# Tuning a nanobody against the immunity protein Imm1

The target is immunity protein Imm1 from Actinomycetes, and the sequence used here may represent one domain of it. The site of interest is a surface of beta strands and neighbouring loops, with a mixture of aromatic, aliphatic, polar and charged side chains.

Target sequence: MSREPVLRATSESGDVILDPSEDALFMMFEDLEAGDSTYLIVESLTDATGQTYAQSARNDDGTYIVEYRDGRPDRHFGADAQDMRTAHSLIAGWACEIPGWREDVTWRPVSF

The binder is a nanobody (VHH) of 112 residues, which starts as: EVQLVESGGGLVQAGGSLRLSCVASGITFDLNAMAWYRQPPGNERDWVATILSRHLKYADSVKGRFTVSRDNAKNTLYLQMNSLEPEDTATYYCWDPIRHIWGQGTLVTVSS

Folding the sequences together gives this model.
Amino acid sequence: MSREPVLRATSESGDVILDPSEDALFMMFEDLEAGDSTYLIVESLTDATGQTYAQSARNDDGTYIVEYRDGRPDRHFGADAQDMRTAHSLIAGWACEIPGWREDVTWRPVSF
Amino acid sequence: EVQLVESGGGLVQAGGSLRLSCVASGITFDLNAMAWYRQPPGNERDWVATILSRHLKYADSVKGRFTVSRDNAKNTLYLQMNSLEPEDTATYYCWDPIRHIWGQGTLVTVSS
Repeated sequence: MSREPVLRATSESGDVILDPSEDALFMMFEDLEAGDSTYLIVESLTDATGQTYAQSARNDDGTYIVEYRDGRPDRHFGADAQDMRTAHSLIAGWACEIPGWREDVTWRPVSF
Repeated sequence: EVQLVESGGGLVQAGGSLRLSCVASGITFDLNAMAWYRQPPGNERDWVATILSRHLKYADSVKGRFTVSRDNAKNTLYLQMNSLEPEDTATYYCWDPIRHIWGQGTLVTVSS
């Protein structure tokens, strides 16, 4: 029995991972840490509008931008994670619905 | 339904400047990661720059010379290219990793 994928992770190289595990996401963060990739995005495929996703990139100082969009353009939130492991924990928590990711950092609205 | 259209390419002397535009049609985009790539004649497509929220990253070969910006009111991503060199000759593409779409490209030729 197969199930329709509900998540799609995308990196700078264009590689796509459907339904990434915590370990697969960790490997993507290792690529950011090593400088082999510049971003990662995990998108919810159950939202056909493309408005439900989380993304991260590594800053020059070793901290990470972590953001998620909660279904609507005006519900876009960001945080700075102190290191790769914290950034991975937030993205994996969002993606795999592990309790605590919303409360583990102070999320701030992001607008442009 | 969604299309990205690049413009602003052309022939320019070494040391000159160009500003490329990537206009999204049929949608509003604002905060998802976007990227510029380029494909030199006879070569593979190379990453140039990424904008993710307020985070900007550049390939080493263009750092200090190229600047990415975004105007959400116009659904437009920009690439300002200064101090152009013959090695910058390529077709430039914008990329939307959420929607998995490329623009059609705009040719930049830098003559010595």

Every structure and binding effect described here comes from computation, and none has been measured. Residues are numbered sequentially along each chain, not by an antibody scheme. Each round makes one or more substitutions in the parent sequence, meaning the best design up to that point.

## Round 1: S53->P

Here's my read on S53->P: probably a loss in predicted affinity. Binder position 53 lies in CDR2. Neither the starting nanobody nor this variant can be placed reliably on the target, so no contacts explain the result. Proline removes a hydroxyl and restricts the backbone, and either change might disfavour this loop. Serine stays.

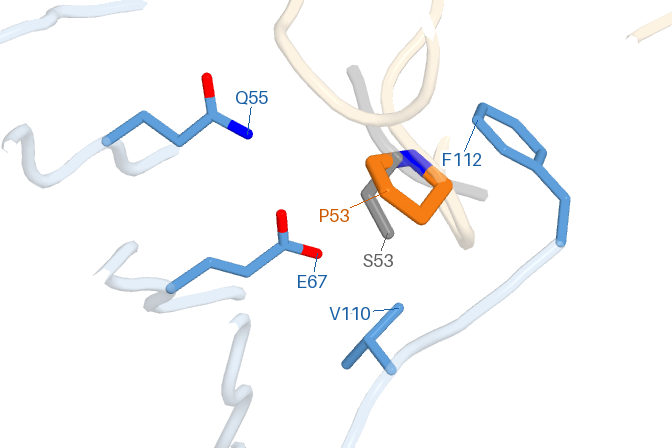
Binder substitution S53->P, with the old side chain in gray, the new one in orange, and target Q55, E67, V110 and F112 in blue. In every panel, a dashed line is a polar contact in that particular model; the discussion ignores those that don't recur across predictions.

## Round 2: R54->K

The short version for R54->K: likely no change in predicted binding. The new CDR2 lysine makes no consistent contact with the target. Both side chains are long and positively charged, which may be why the exchange matters so little. The parent sequence keeps arginine.

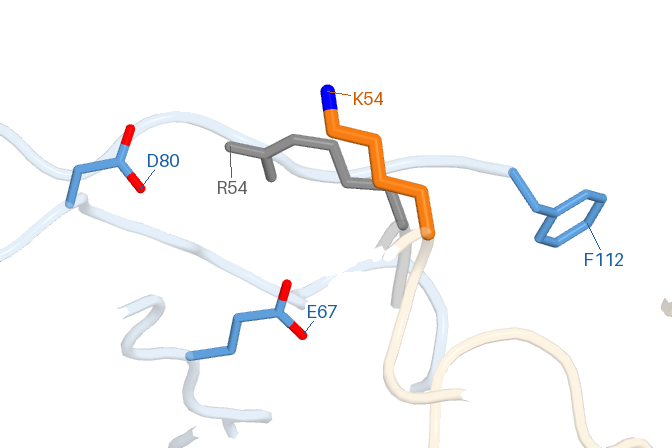
Binder substitution R54->K, shown with target E67, D80 and F112.

## Round 3: L52->Y

L52->Y may render the binder less potent than the parent sequence, according to the prediction. A branched aliphatic side chain in CDR2 becomes a larger aromatic one with a hydroxyl. Neither version has a dependable binding geometry, so excess bulk is only a possible cause. Leucine stays.

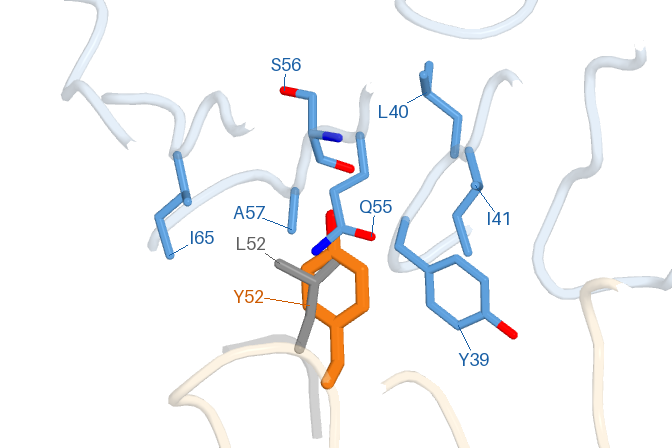
Binder substitution L52->Y, with target residues including Y39, I41, Q55 and I65.

## Round 4: D30->G/S53->Y

What happens to predicted binding with D30->G/S53->Y is that it goes down. CDR1 loses a carboxylate and gains flexibility, while CDR2 trades a small side chain for a large ring. The nanobody's placement remains uncertain, and neither substitution can be blamed individually. Both are dropped.

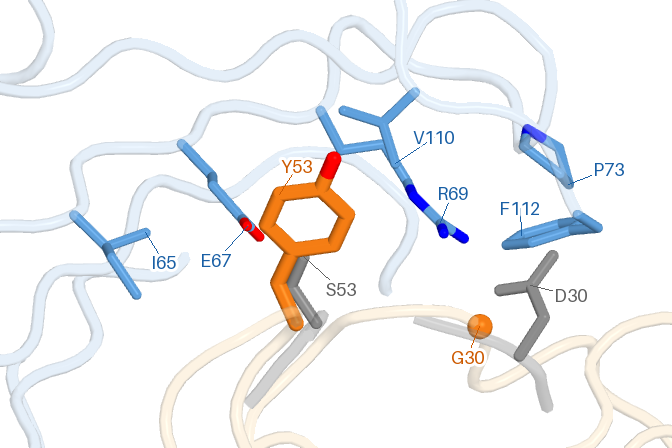
Binder substitutions D30->G/S53->Y, with target residues including E67, R69, P73 and F112.

## Round 5: N32->D

With N32->D, predicted binding comes out far stronger than for the parent sequence. The nanobody now settles into a defined position. D32, in its CDR1, hydrogen bonds to target Y53 and Q55 and rests against target Y53 and F112.

Aspartate has nearly the shape of asparagine, but it is charged, and both of its terminal atoms accept hydrogen bonds. That probably suits the target's hydroxyl and amide well enough to outweigh the nearby negative charge of target E67. N32->D enters the parent sequence.

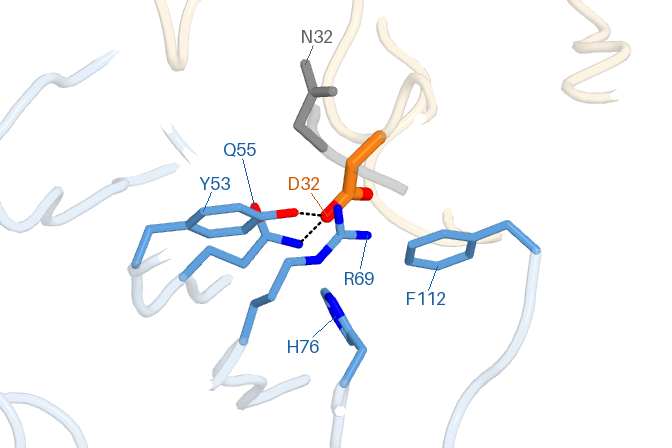
Binder substitution N32->D, shown with target Y53, Q55, R69, H76 and F112.

## Round 6: L52->W

My read on L52->W is a probable large loss in predicted affinity. In the parent sequence, binder L52 lies against target Y39 and Q55. With tryptophan there, the complex no longer has a reliable arrangement, suggesting that the rigid double ring is too big for this spot. Leucine is retained.

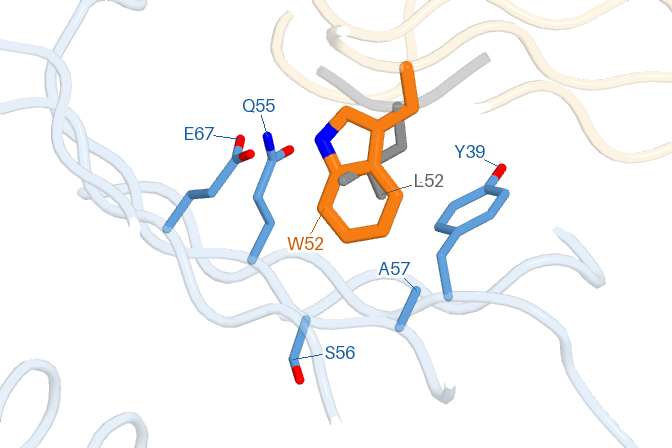
Binder substitution L52->W, beside target Y39, Q55, S56, A57 and E67.

## Round 7: D30->E

The short version for D30->E: computed binding is likely unchanged. Binder D30 forms a salt bridge with target R69 and touches target P73. The longer glutamate keeps the P73 contact but loses the bridge, so that charge pair appears to contribute little. Aspartate stays.

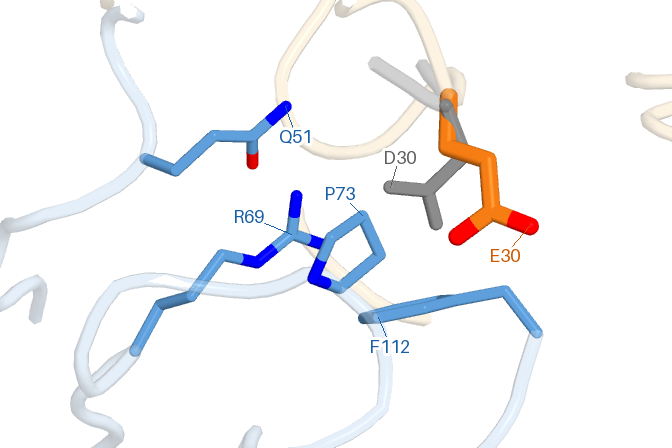
Binder substitution D30->E, shown with target Q51, R69, P73 and F112.

## Round 8: D32->E

D32->E is predicted to render the binder less potent than the parent sequence. Glutamate forms a salt bridge with target R69 but gives up the hydrogen bonds to target Y53 and Q55. Elsewhere, binder K57 gains a hydrogen bond to the backbone of target R58, binder R99 loses one to the backbone of target G50, and binder L52 leaves target Y39.

The charge is the same, so reach is the likely issue: an extra methylene seems to carry the carboxylate away from its partners. D32 is kept.

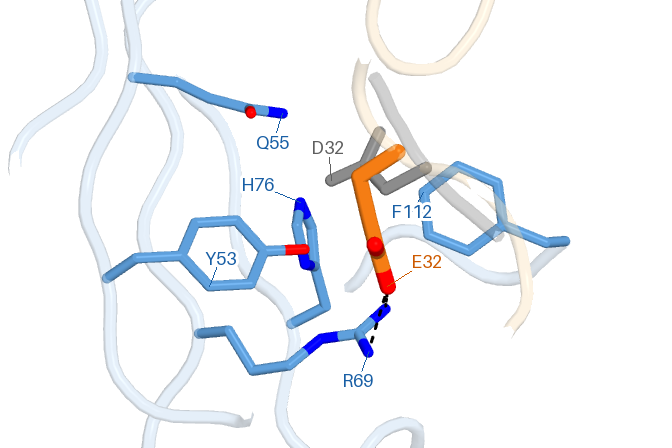
Binder substitution D32->E, among target Y53, Q55, R69, H76 and F112.

## Round 9: D32->G/I98->D

What happens to modelled binding with D32->G/I98->D is that it falls sharply. The nanobody loses its defined placement. Glycine removes the side chain that bonds to target Y53 and Q55. In CDR3, binder I98 lies against target I41 and Y53 while its backbone hydrogen bonds to target R8, and aspartate would bring a charge to that hydrophobic contact. Either substitution could be costly, and neither is carried forward.

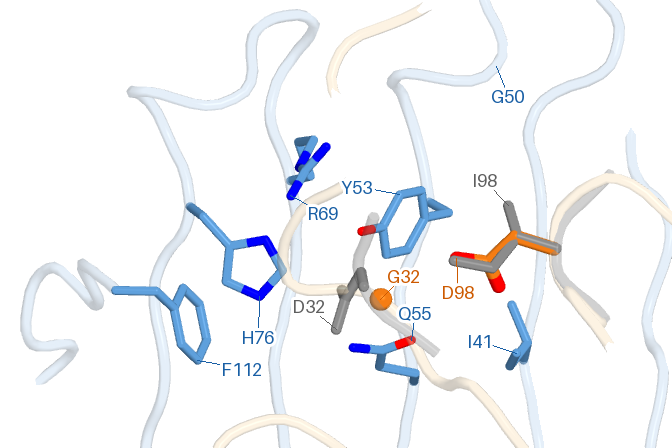
Binder substitutions D32->G/I98->D, with target residues including I41, G50, Y53 and Q55.

## Round 10: L31->S/D32->T

With L31->S/D32->T, computed binding comes out far weaker than for the parent sequence. Binder L31 only grazes target F112, and serine finds no lasting partner. Binder T32 still hydrogen bonds to target Y53 and Q55, and it contacts target H76 and F112 but no longer packs against Y53. Binder D30 gains hydrogen bonds to target Q51 and R69, while binder R99 loses its bond to target G50.

Hydrogen bonds alone evidently do not secure the interface. The lost charge, the lost leucine or both may be responsible, and the pair is discarded.

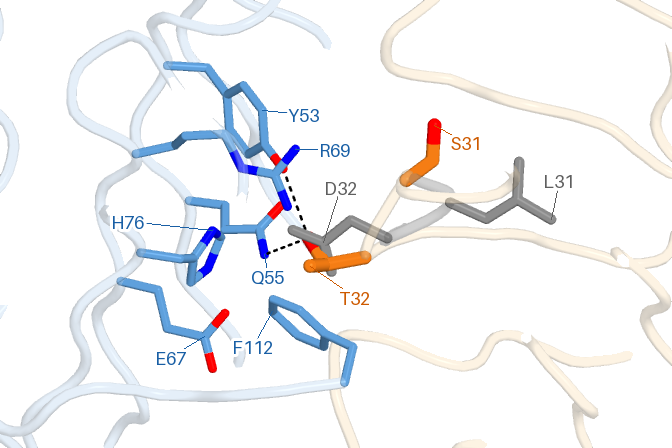
Binder substitutions L31->S/D32->T, with target residues including Y53, Q55, H76 and F112.

## Round 11: R54->Y

Here's my read on R54->Y: probably a gain in predicted affinity. Binder R54 hydrogen bonds to the backbone of target S111. Tyrosine makes that bond too, and also lies against target V110 and F112. The ring probably suits these hydrophobic residues at the target's C-terminal end better than a flexible, charged chain does. R54->Y joins N32->D in the parent sequence.

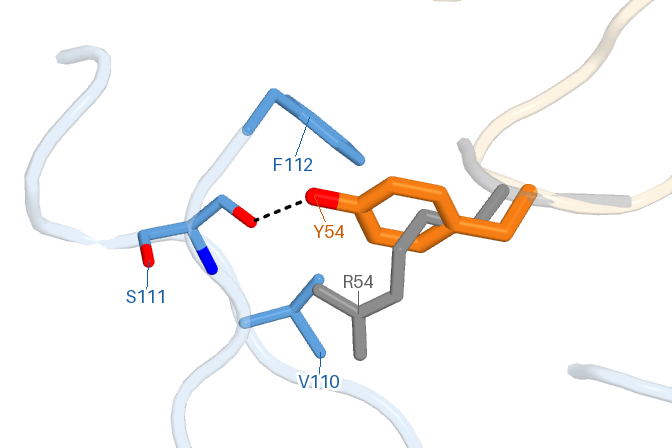
Binder substitution R54->Y, beside target V110, S111 and F112.

## Round 12: P97->G

The short version for P97->G: likely worse binding in the prediction. Binder P97, in CDR3, sits against target Y39 and I41, whereas glycine merely brushes target T10 and I41. CDR1 picks up some packing, but binder Y54 loses target F112, and binder H55 loses target A57 and R58. Proline may supply both a nonpolar surface and a stiffness that helps position the nanobody. It stays.

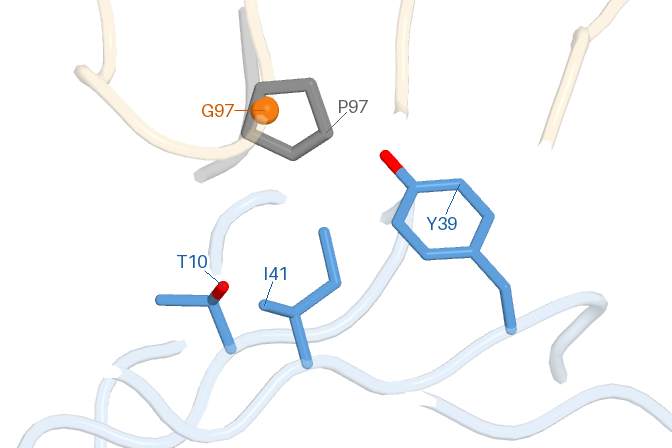
Binder substitution P97->G, shown with target T10, Y39 and I41.

## Round 13: L52->I

L52->I is expected to leave the binder about as potent as the parent sequence. Leucine contacts target Y39, Q55 and I65, while isoleucine keeps only Q55. The lost contacts carry no clear cost, which suggests that a side chain of suitable size matters more here than any one of them. The parent sequence keeps leucine.

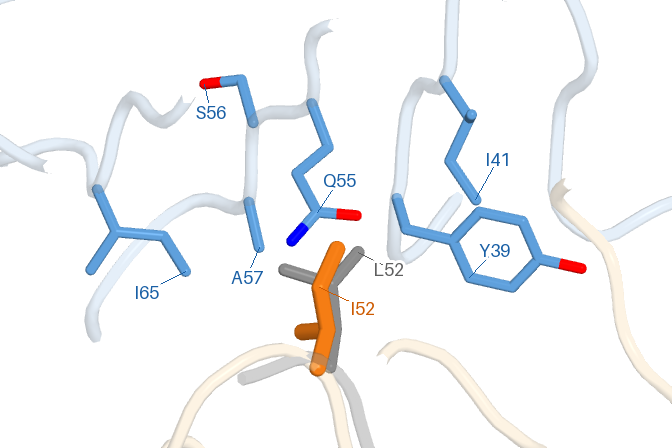
Binder substitution L52->I, with target residues including Y39, I41, Q55 and I65.

## Round 14: S53->L

What happens to predicted binding with S53->L is that it drops steeply. Binder S53 hydrogen bonds to target E67 and tucks against target F112, while the leucine variant has no trustworthy placement. Leucine's side chain is bulkier and cannot donate that bond. A need for a small polar residue would also fit the earlier proline and tyrosine results, although tyrosine was not tested alone. Serine is retained.

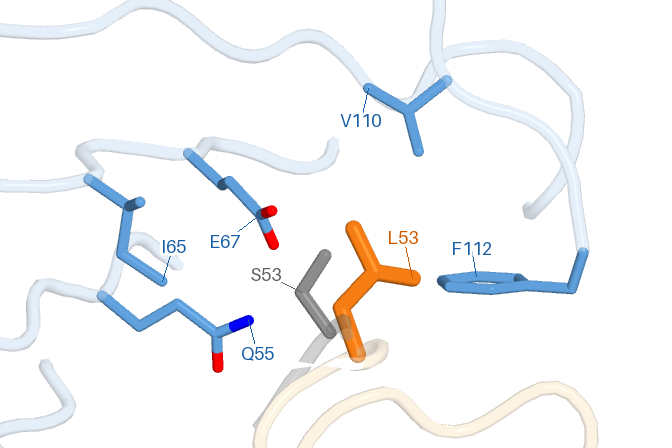
Binder substitution S53->L, among target Q55, I65, E67, V110 and F112.

## Round 15: L52->F

With L52->F, modelled binding comes out much weaker than for the parent sequence. Phenylalanine keeps leucine's contacts with target Y39, Q55 and I65 and adds target S56 and A57. However, binder H55 loses its packing against target A57 and its hydrogen bond to the backbone of target R58. Binder D30 also loses its salt bridge, although the backbone of binder R99 gains a bond to target R8.

The ring seems to make room at its neighbours' expense, consistent with the losses for tyrosine and tryptophan. Leucine stays.

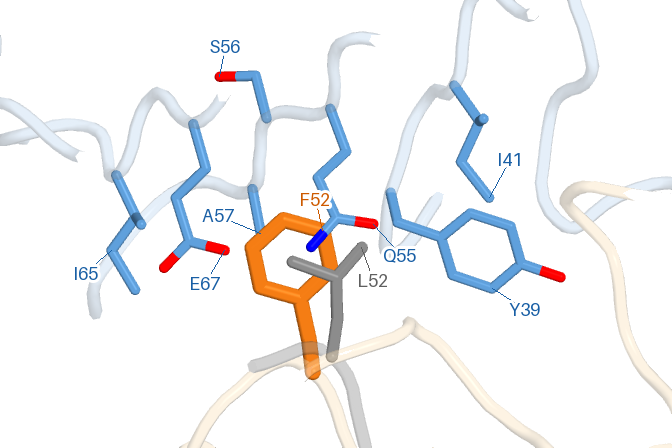
Binder substitution L52->F, with target residues including Y39, Q55, S56, A57 and I65.

## Round 16: A33->P/H100->Q

My read on A33->P/H100->Q is a probable gain in computed affinity. In CDR1, binder A33 scarcely reaches target I41 and Q55, whereas proline packs against target I41 and Y53. In CDR3, binder H100 contacts target R8, T10 and V16 and hydrogen bonds to T10, while glutamine keeps only the R8 contact.

Binder L31 now lies against target H76, V110 and S111. Binder D30 loses its bridge to target R69, and binder D32 loses its bond to target Q55 but escapes the like charge of target E67. A better-seated CDR1 is a plausible explanation, but neither substitution is tested alone. Both enter the parent sequence.

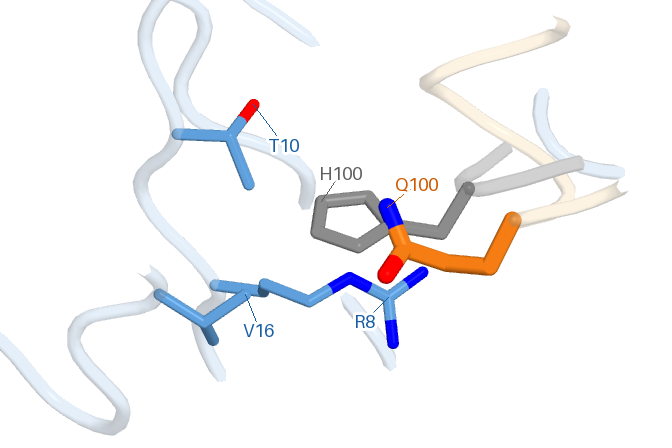
Binder substitution H100->Q, shown with target R8, T10 and V16.

## Round 17: Y54->F

The short version for Y54->F: likely no change in predicted binding. Phenylalanine preserves the packing against target V110, S111 and F112 but loses the hydrogen bond to the S111 backbone. This suggests that the ring, more than the hydroxyl, accounts for the gain in round 11. Tyrosine stays.

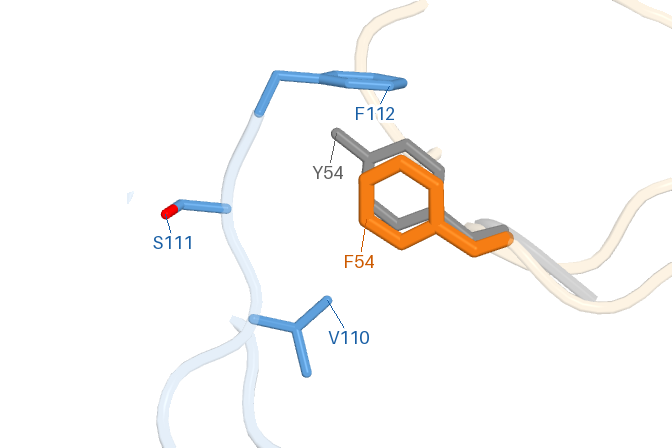
Binder substitution Y54->F, beside target V110, S111 and F112.

## The resulting design

The best design is the one from round 16, carrying N32->D/A33->P/R54->Y/H100->Q. It is predicted to bind far better than the starting nanobody, and its interface is modelled with confidence.

Final sequence: EVQLVESGGGLVQAGGSLRLSCVASGITFDLDPMAWYRQPPGNERDWVATILSYHLKYADSVKGRFTVSRDNAKNTLYLQMNSLEPEDTATYYCWDPIRQIWGQGTLVTVSS

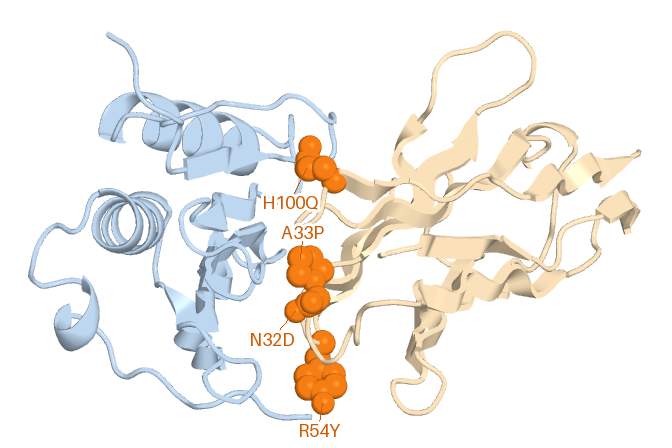
The whole final complex, with the target in pale blue, the binder in pale orange and side chains that differ from the start as orange spheres.

## What Imm1 wants from a binder

In CDR1, the predictions favor a short acidic side chain at binder position 32. In the final model, this aspartate hydrogen bonds to target Y53 and forms a salt bridge with target R69. Binder L31 and P33 flank it with nonpolar packing, although P33 is supported only in combination with Q100.

In CDR2, they favor a medium aliphatic residue at 52, a small hydrogen bond donor at 53 facing target E67, and an aromatic ring at 54 against target V110 and F112. In CDR3, they favor proline at 97 against target I41 and, less certainly, a hydrophobic residue at 98. Binder Y37, W47, T50, H55 and K57 also contact the target, but their preferences are untested.

The predictions argue against aromatic rings at binder position 52, bulk or proline at 53, a longer acid at 32 and glycine at 97. Paired substitutions also caution against removing the charge at 32 or adding one at 98. An extra contact or salt bridge is not enough to improve predicted binding when it comes at the expense of the surrounding interface.